Recognition of a halobacterial ArsR family regulator by an antibody Fv

A glutamate projects from a helix of the target, an ArsR family transcriptional regulator from Halobacteria, with valine, threonine and leucine side chains beside it. Nearby strands and loops carry a mixture of aspartates and arginines. The binder, an antibody Fv, spans both surfaces.

Target sequence: MSVTRRDVLEELERQSDASTGKRTSVESLADALAADERTVREQLDGLESCALADIDANGRVRITVTGEELLALDLDEMIVVDAEVTDRG

Starting Fv: VH: EVQLVESGGGLIQPGGSLRLSCAASGLTISSYVMSWVRQAPGKGLEWVSVIYILGTTHYADSVKGRFTISRDNSKNTLYLQMNSLRAEDTAVYYCARGDHRLESWGQGTLVTVSS VL: DIQMTQSPSSLSASVGDRVTITCQASQDIDSDLNWYQQKPGKAPKLLIYDATALQTGVPSRFSGSGSGTDFTFTISSLQPEDIATYYCQQSFGIPYTFGQGTRLEIK

Structure prediction before any mutation:
Amino acid sequence: MSVTRRDVLEELERQSDASTGKRTSVESLADALAADERTVREQLDGLESCALADIDANGRVRITVTGEELLALDLDEMIVVDAEVTDRG
Amino acid sequence: EVQLVESGGGLIQPGGSLRLSCAASGLTISSYVMSWVRQAPGKGLEWVSVIYILGTTHYADSVKGRFTISRDNSKNTLYLQMNSLRAEDTAVYYCARGDHRLESWGQGTLVTVSS
Amino acid sequence: DIQMTQSPSSLSASVGDRVTITCQASQDIDSDLNWYQQKPGKAPKLLIYDATALQTGVPSRFSGSGSGTDFTFTISSLQPEDIATYYCQQSFGIPYTFGQGTRLEIK
């Protein structure tokens, strides 16, 4: 079953919080999405490259404020790598 | 090469207003999260404000309601409008790229609020 | 707001010494902690993020450790160019507060 970046971003919003720093794991996201962890990790890497997710040095993940902004605007814009959008470093 | 250059600092009386500018080159400010951080003379760093890619803003409680962060994408410039200035706002003001991790910094501009 | 307390406030050491600076958070911040270096008259520079990750271009003599509330910044062999004030900063949640700083000088 295919899991989209939007699906992962929406679940990341449910499990994490940009303002309070709450993080989640690839395992927890995969369980909630009924998807394998490798597929979820690939989508998270895409989200990070667009500055929509923050993956820390320990591999734990949270949604960014920009990710929350995108979902609040209810945009169907592609979550696509833009050369001008900063990912995690 | 990313460069951030602050300007607009100076001496102002309490209650006055001042607008700081941060001109960017080597990056497009609309594509990045941008922050202001200040440092009172001889003191530590204090986060002041942030503007996110889609326009959400946040402020430190000490400046909320008095300071406004904004940007003009056509000029590739970040602004900090400072109103109702107080002596405790005296500081060097830095602009920086990022929010929780501040990677590129300008050289700063000094604001002195004194009678 | 999350308060960050650094120790010591100032420190003198000799070239080649191992230098240790600590930072304590007022609550559990996981590993969401950064370390910055500020040389006199200059803007701060990010050295370490996520408690342990070295920023690109930063010498390997700099390191960070810790999680939860207690964090440590270490210079394994002090060099003359490391004279600076060092700040920790929590990256856990808004507002992203800094420690008060540790001034490092050469004996």

Residues are numbered sequentially along each chain, without an antibody numbering scheme. Those marked VH or VL belong to the binder, and all others to the target. Every structure and every change in binding described here is a computed prediction, unconfirmed by measurement.

At the outset, CDR-H2 lies against the helix and hydrogen bonds to its glutamate, Glu69. VL Asp30 and VL Asp32 form salt bridges with Arg60 and Arg23, while the CDR-L3 backbone bonds to Ser19, Gly21 and Arg62. Each mutant is compared with the parent sequence, meaning the best design up to that point.

The first mutant combines VH Thr56 to Ile with VL Ser91 to Ala. The threonine, in CDR-H2, rests against Val65 and bonds to Glu69 through both side chain and backbone; the serine, in CDR-L3, bonds to Arg62 through its backbone. The predicted outcome is a steep decline in binding, and the parent sequence stands. No reliable bound arrangement emerges. Both mutations remove a hydroxyl, but their effects cannot be separated.

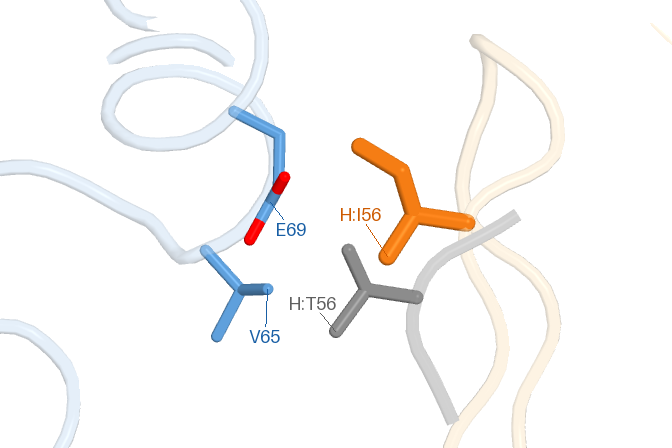
VH Thr56 to Ile beside Val65 and Glu69, with the old side chain in gray, the new one in orange and target residues in blue. Only one of the repeated predictions is pictured each time, with dashes for its possible hydrogen bonds; the description keeps to bonds found in a majority of the models.

VH Tyr32 to Asn alters a CDR-H1 residue that lies against Glu84 and bonds to its backbone. This mutant is predicted to perform on par with the parent sequence and is not adopted. The shorter asparagine makes no lasting contact, which suggests that the tyrosine's hold on the target's tail contributes little.

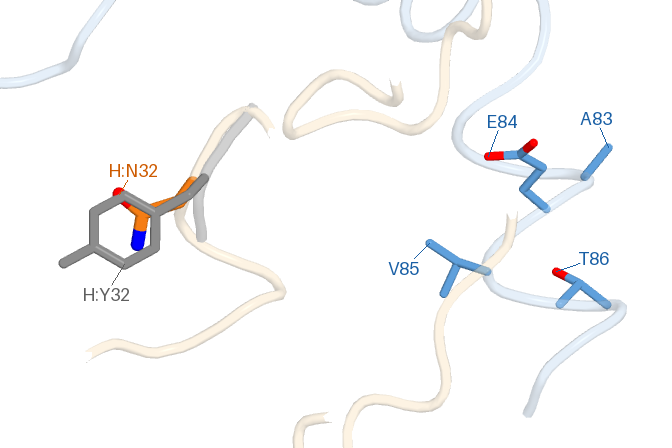
VH Tyr32 to Asn near Ala83, Glu84, Val85 and Thr86.

VL Tyr96, in CDR-L3, only grazes Ala18. Mutating VL Tyr96 to Leu has little predicted effect on binding, and the tyrosine stays. Leucine has no steady partner on the target, but there was probably little to lose.

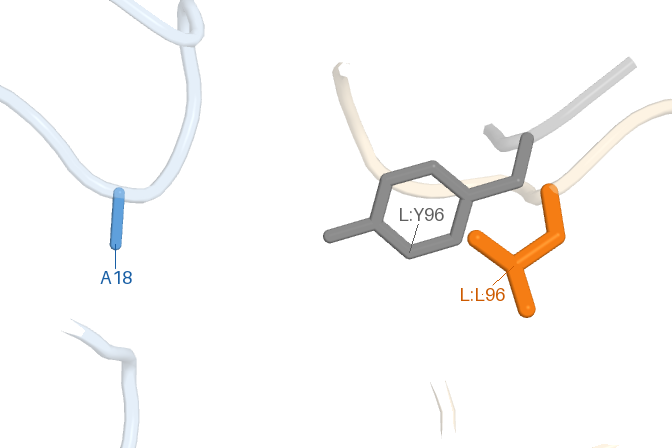
VL Tyr96 to Leu near Ala18.

VH Thr56 to Lys returns to the threonine that touches Val65 and bonds to Glu69. It renders the modelled binder stickier and joins the parent sequence. Lysine gives up the side-chain hydrogen bond and the Val65 contact, but keeps the backbone bond and lies along Glu69. Nearby, VH Ile53 gains contact with Val80 and VH Leu54 with Leu75. A positive charge beside the glutamate may help, although no salt bridge is seen.

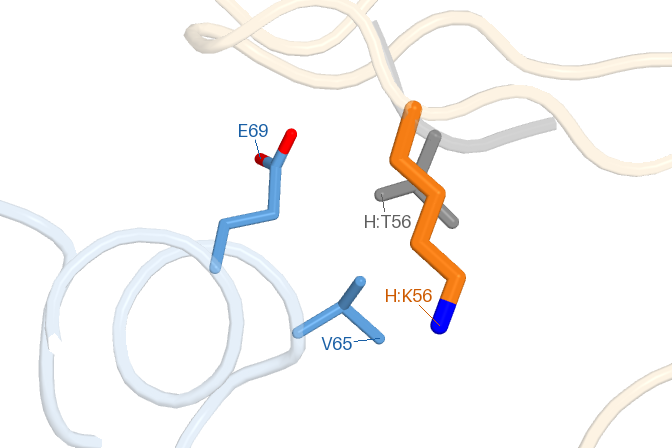
VH Thr56 to Lys beside Val65 and Glu69.

The next mutation is VL Gly93 to Asp, at a CDR-L3 position that just brushes Ser19. The computed result is a decline, so glycine remains. Aspartate merely skims Ser19 and Thr20. VH gains contacts with Val85 and Gly89 in the tail, but loses those with Val80 and Leu75, along with the backbone bond from VH Gly55 to Glu69. The local contacts do not explain these distant changes.

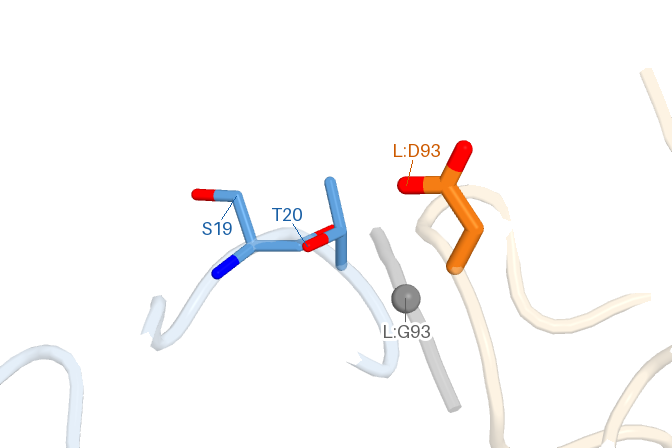
VL Gly93 to Asp beside Ser19 and Thr20.

VL Ser31 to Ile is paired with VL Ser91 to Gly. The first serine, in CDR-L1, hydrogen bonds to Asn58, and the second makes the backbone bond to Arg62. This mutant is predicted to outperform the parent sequence, and both mutations are carried forward. Isoleucine settles against Asp56, Ala57 and Asn58, and glycine preserves the Arg62 bond, though a salt bridge from VH Arg97 to Asp87 disappears. Broader packing may outweigh the lost polar contacts, but neither mutation can be credited alone.

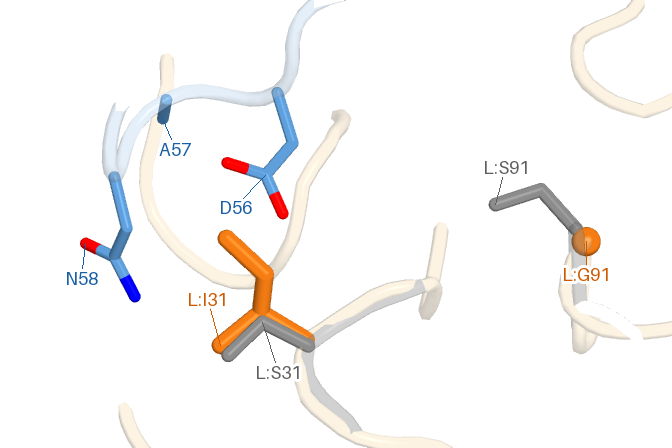
The VL Ser31 to Ile and VL Ser91 to Gly mutant, with Asp56, Ala57 and Asn58.

VL Gly93 to Asp is then tried in this new background, where the glycine lightly touches Ser19 and Thr20. It impairs predicted binding and is set aside. Aspartate adds no firm contact, while VL Ile94 loses its backbone bond to Ser19 and VL Ile31 leaves Ala57. With declines in both backgrounds, the loop may need glycine's flexibility or may tolerate a charge poorly here.

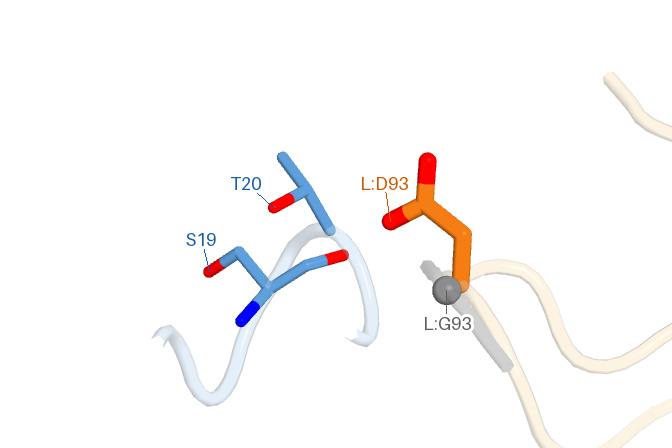
VL Gly93 to Asp in the new background, with Ser19 and Thr20.

VL Asp32 to Glu lengthens a CDR-L1 side chain that pairs with Arg23 and sits close to Asp56. The binder is expected to become less sticky, so aspartate is retained. Glutamate still pairs with Arg23 but now approaches Asp54 as well as Asp56, probably adding repulsion. VL Ile31 loses Ala57, VH Ile53 loses Thr66, and VH Leu54 loses its backbone bond to Glu69.

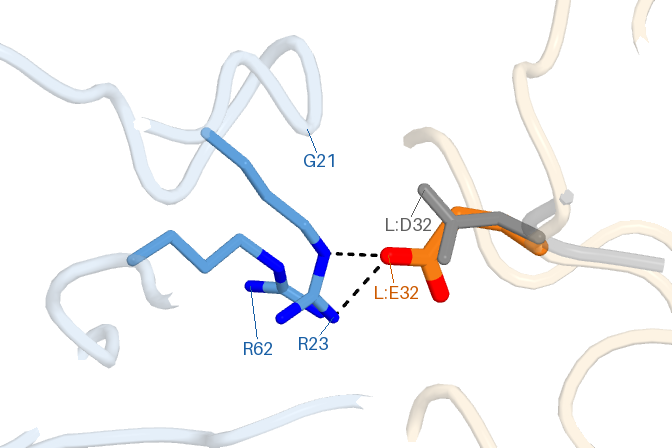
VL Asp32 to Glu among Gly21, Arg23 and Arg62.

VH Leu54 to Phe enlarges the CDR-H2 residue that nestles against Thr66, Glu69 and Leu70 and bonds to Glu69 through its backbone. The prediction is essentially no change, and leucine is kept. Phenylalanine makes the same contacts, so this patch of helix appears to accept a larger hydrophobic group without rewarding it.

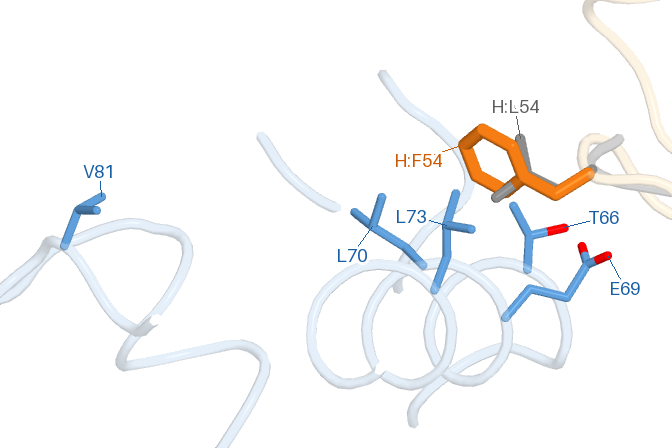
VH Leu54 to Phe with Thr66, Glu69, Leu70, Leu73 and Val81.

VL Asp32 to Glu now accompanies VL Ile94 to Leu. The aspartate pairs with Arg23 near Asp56, and the isoleucine, in CDR-L3, bonds backbone to backbone with Ser19. The modelled mutant performs worse than the parent sequence, and neither mutation is kept. Glutamate reaches both Arg23 and Arg62 but again approaches Asp54. Leucine only brushes Ser19, VL Phe92 loses its backbone bond to Arg62, and VL Ile31 loses Ala57. The extra salt bridge apparently cannot offset these costs. Since glutamate alone is already unfavorable, the leucine's share is unknown.

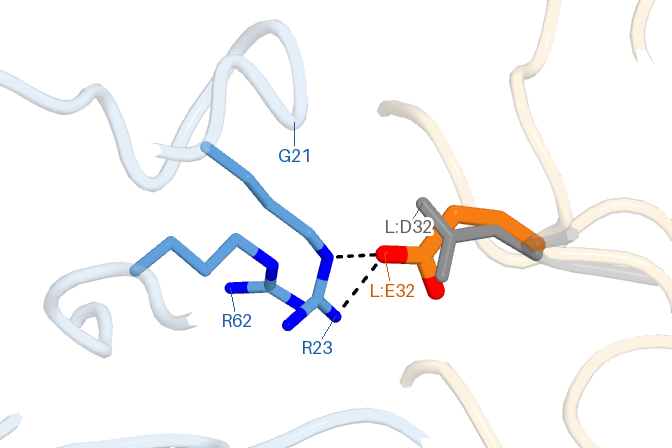
VL Asp32 to Glu in the double mutant, with Gly21, Arg23 and Arg62.

VH His100, in CDR-H3, has only glancing contact with Asp54 and Arg62. VH His100 to Ile improves predicted binding and enters the parent sequence. Isoleucine sits against Asp54, and VL Asp32 gains a salt bridge with Arg62, although VH Arg101 comes near the like-charged Arg23 and VL Ile31 loses Ala57. The branched side chain probably fits the strand more closely and helps position the charged groups around it.

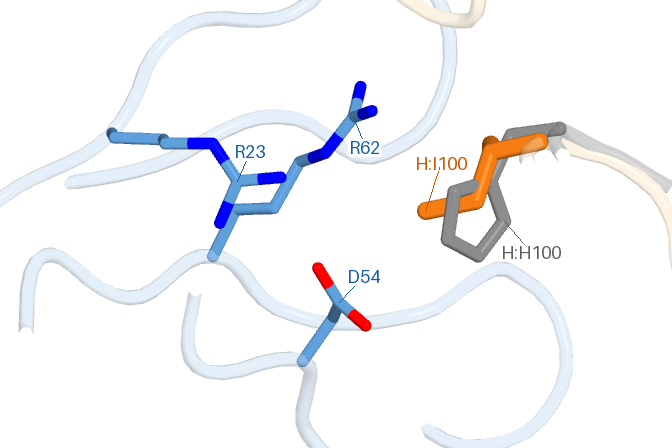
VH His100 to Ile among Arg23, Asp54 and Arg62.

VH Lys56 to Ser is combined with VL Ile31 to Asp. The lysine lies along Glu69 and bonds to it through the backbone, while the isoleucine covers Asp56 and Asn58. The mutant is predicted to be less sticky and is not taken further. Serine keeps the Glu69 contacts and adds a side-chain hydrogen bond. Aspartate bonds to Asn58 but brings a negative charge close to Asp56. That repulsion, the loss of lysine's charge, or both could be responsible.

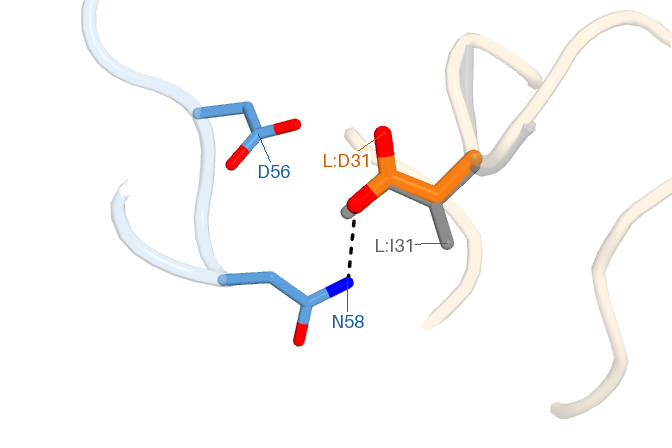
VL Ile31 to Asp beside Asp56 and Asn58, with the earlier binder superimposed on the mutant's pose.

VH Ile53 to Thr changes a CDR-H2 residue now in only faint contact with Ala51 and Thr66. The computed outcome is weaker binding, and isoleucine stays. Threonine forms a hydrogen bond to Thr66, so the contacts alone do not account for the decline. The bond may simply fail to repay the cost of stripping water from a hydroxyl.

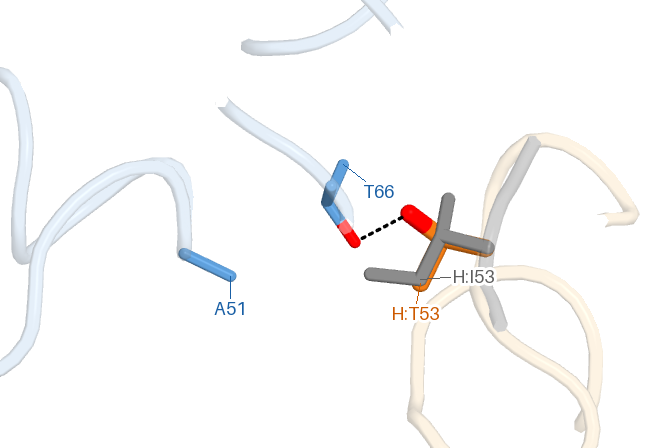
VH Ile53 to Thr beside Ala51 and Thr66.

VH Arg101 to Pro replaces a CDR-H3 residue that forms a salt bridge with Asp54 while lying near Arg23. This mutant is predicted to perform far worse than the parent sequence and is rejected. Proline makes no stable contact, and the Fv shifts on the target. VH Ile100 leaves Asp54, VL Asp32 loses Arg62, and VH Leu54 trades Thr66 for Leu73. Both the missing charge and proline's constraint on the backbone may contribute.

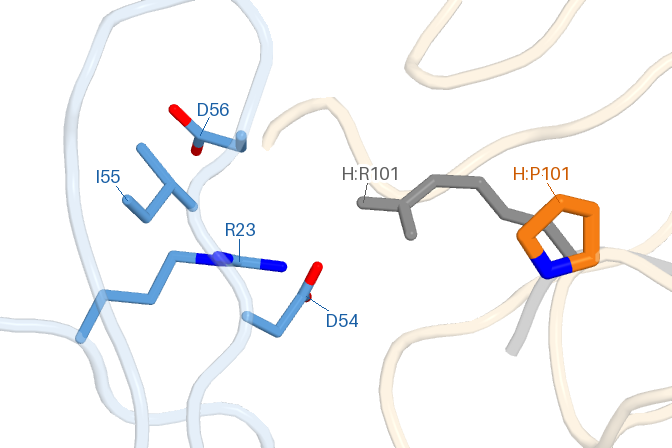
VH Arg101 to Pro near Arg23, Asp54, Ile55 and Asp56.

VH Leu54 to Ser acts on the side chain lying against Thr66, Glu69 and Leu70. It severely impairs predicted binding, and leucine remains. No dependable complex is obtained. Given that phenylalanine is tolerated, the likely requirement is enough hydrophobic bulk to cover this part of the helix.

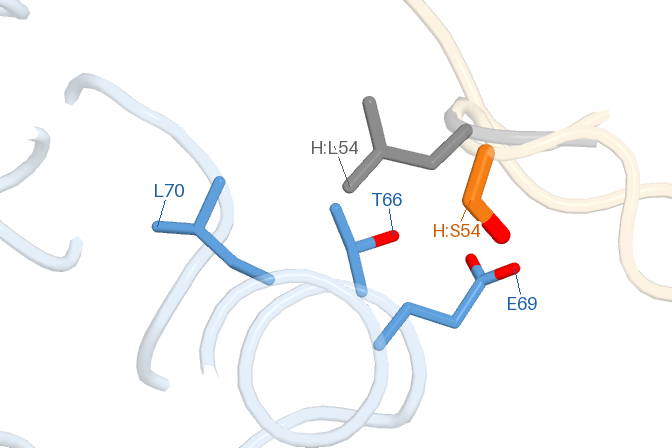
VH Leu54 to Ser with Thr66, Glu69 and Leu70, the mutant being superimposed on the earlier design's pose.

VH Lys56 to Asn is paired with VL Ile31 to Leu, again changing the residue along Glu69 and the one covering Asp56 and Asn58. The modelled binder becomes much less sticky, and the parent sequence is unchanged. Asparagine keeps the Glu69 contacts and adds a hydrogen bond, whereas leucine touches Asn58 but no longer Asp56. VL Asp30 moves away from Asp56, and VL Ile94 loses its bond to Ser19. As with serine, an added bond to Glu69 does not rescue the pair, though the cause cannot be assigned to either mutation.

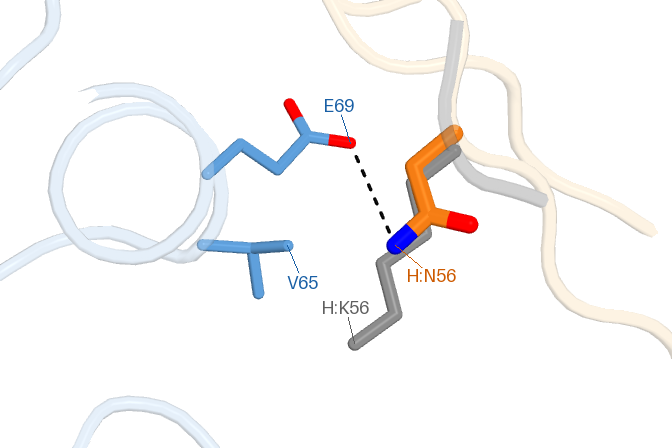
VH Lys56 to Asn beside Val65 and Glu69.

VH Ile100 to Gly removes the side chain resting on Asp54. The predicted result is a large decline, so isoleucine is retained. Glycine has no lasting contact, the Fv moves, and VH Arg101 loses its salt bridge with Asp54. Relief of like-charge encounters at Arg23 and Asp56 does not compensate. Since isoleucine outperforms both histidine and glycine, it probably supplies packing and steadies the loop for the neighboring arginine.

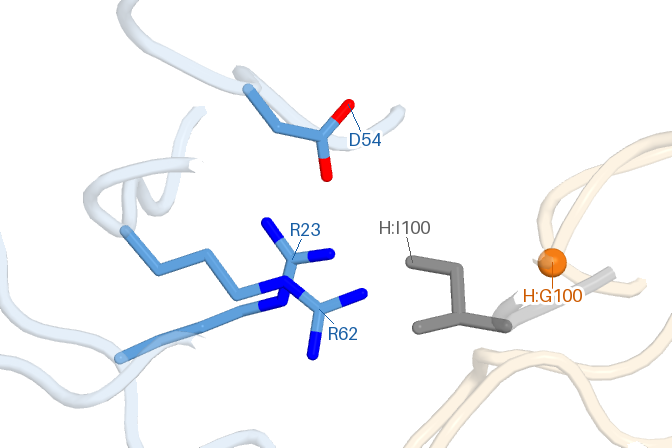
VH Ile100 to Gly among Arg23, Asp54 and Arg62.

The best design overall carries VH Thr56 to Lys, VH His100 to Ile, VL Ser31 to Ile and VL Ser91 to Gly. It is predicted to bind far better than the starting Fv, and its interface is modelled with confidence.

Final Fv: VH: EVQLVESGGGLIQPGGSLRLSCAASGLTISSYVMSWVRQAPGKGLEWVSVIYILGKTHYADSVKGRFTISRDNSKNTLYLQMNSLRAEDTAVYYCARGDIRLESWGQGTLVTVSS VL: DIQMTQSPSSLSASVGDRVTITCQASQDIDIDLNWYQQKPGKAPKLLIYDATALQTGVPSRFSGSGSGTDFTFTISSLQPEDIATYYCQQGFGIPYTFGQGTRLEIK

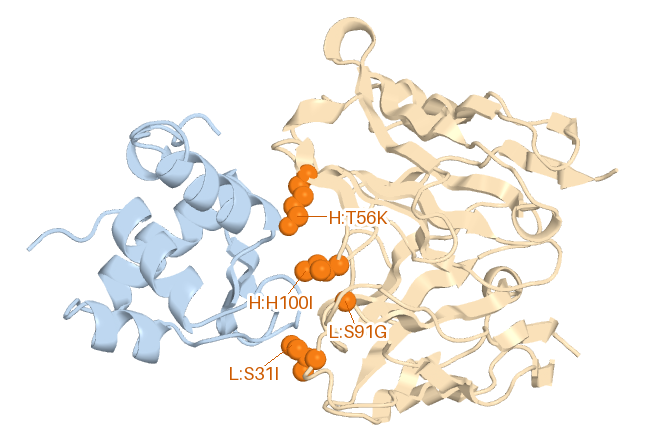
The whole final complex, with the target in pale blue, the binder in pale orange and side chains that differ from the start as orange spheres.

On this target, the predictions favor a binder that holds both the helix and the charged strands. At the helix, they favor leucine or phenylalanine at VH position 54 against Thr66 and Leu70, isoleucine over threonine at VH position 53, and lysine at VH position 56 alongside Glu69. At the strands, they favor VH Ile100 and VH Arg101 against Asp54, with the short acid VL Asp32 between Arg23 and Arg62. VL Ile31 and VL Gly91 are supported as a pair, and VL Gly93 suits a loop that binds Ser19, Gly21 and Arg62 through its backbone. VH Tyr52 on Val65, VL Asp30 at Arg60, VL Asp50 at Ala57 and VL Phe92 on Thr20 also form part of the interface but are untested, while the tyrosines at VH position 32 and VL position 96 appear replaceable.

The predictions argue against shrinking VH Leu54 or VH Ile100 to a very small residue, putting proline at VH position 101 or aspartate at VL position 93, and bringing more negative charge toward Asp54 and Asp56. They also discourage giving up a well-fitted side chain merely to add a hydrogen bond.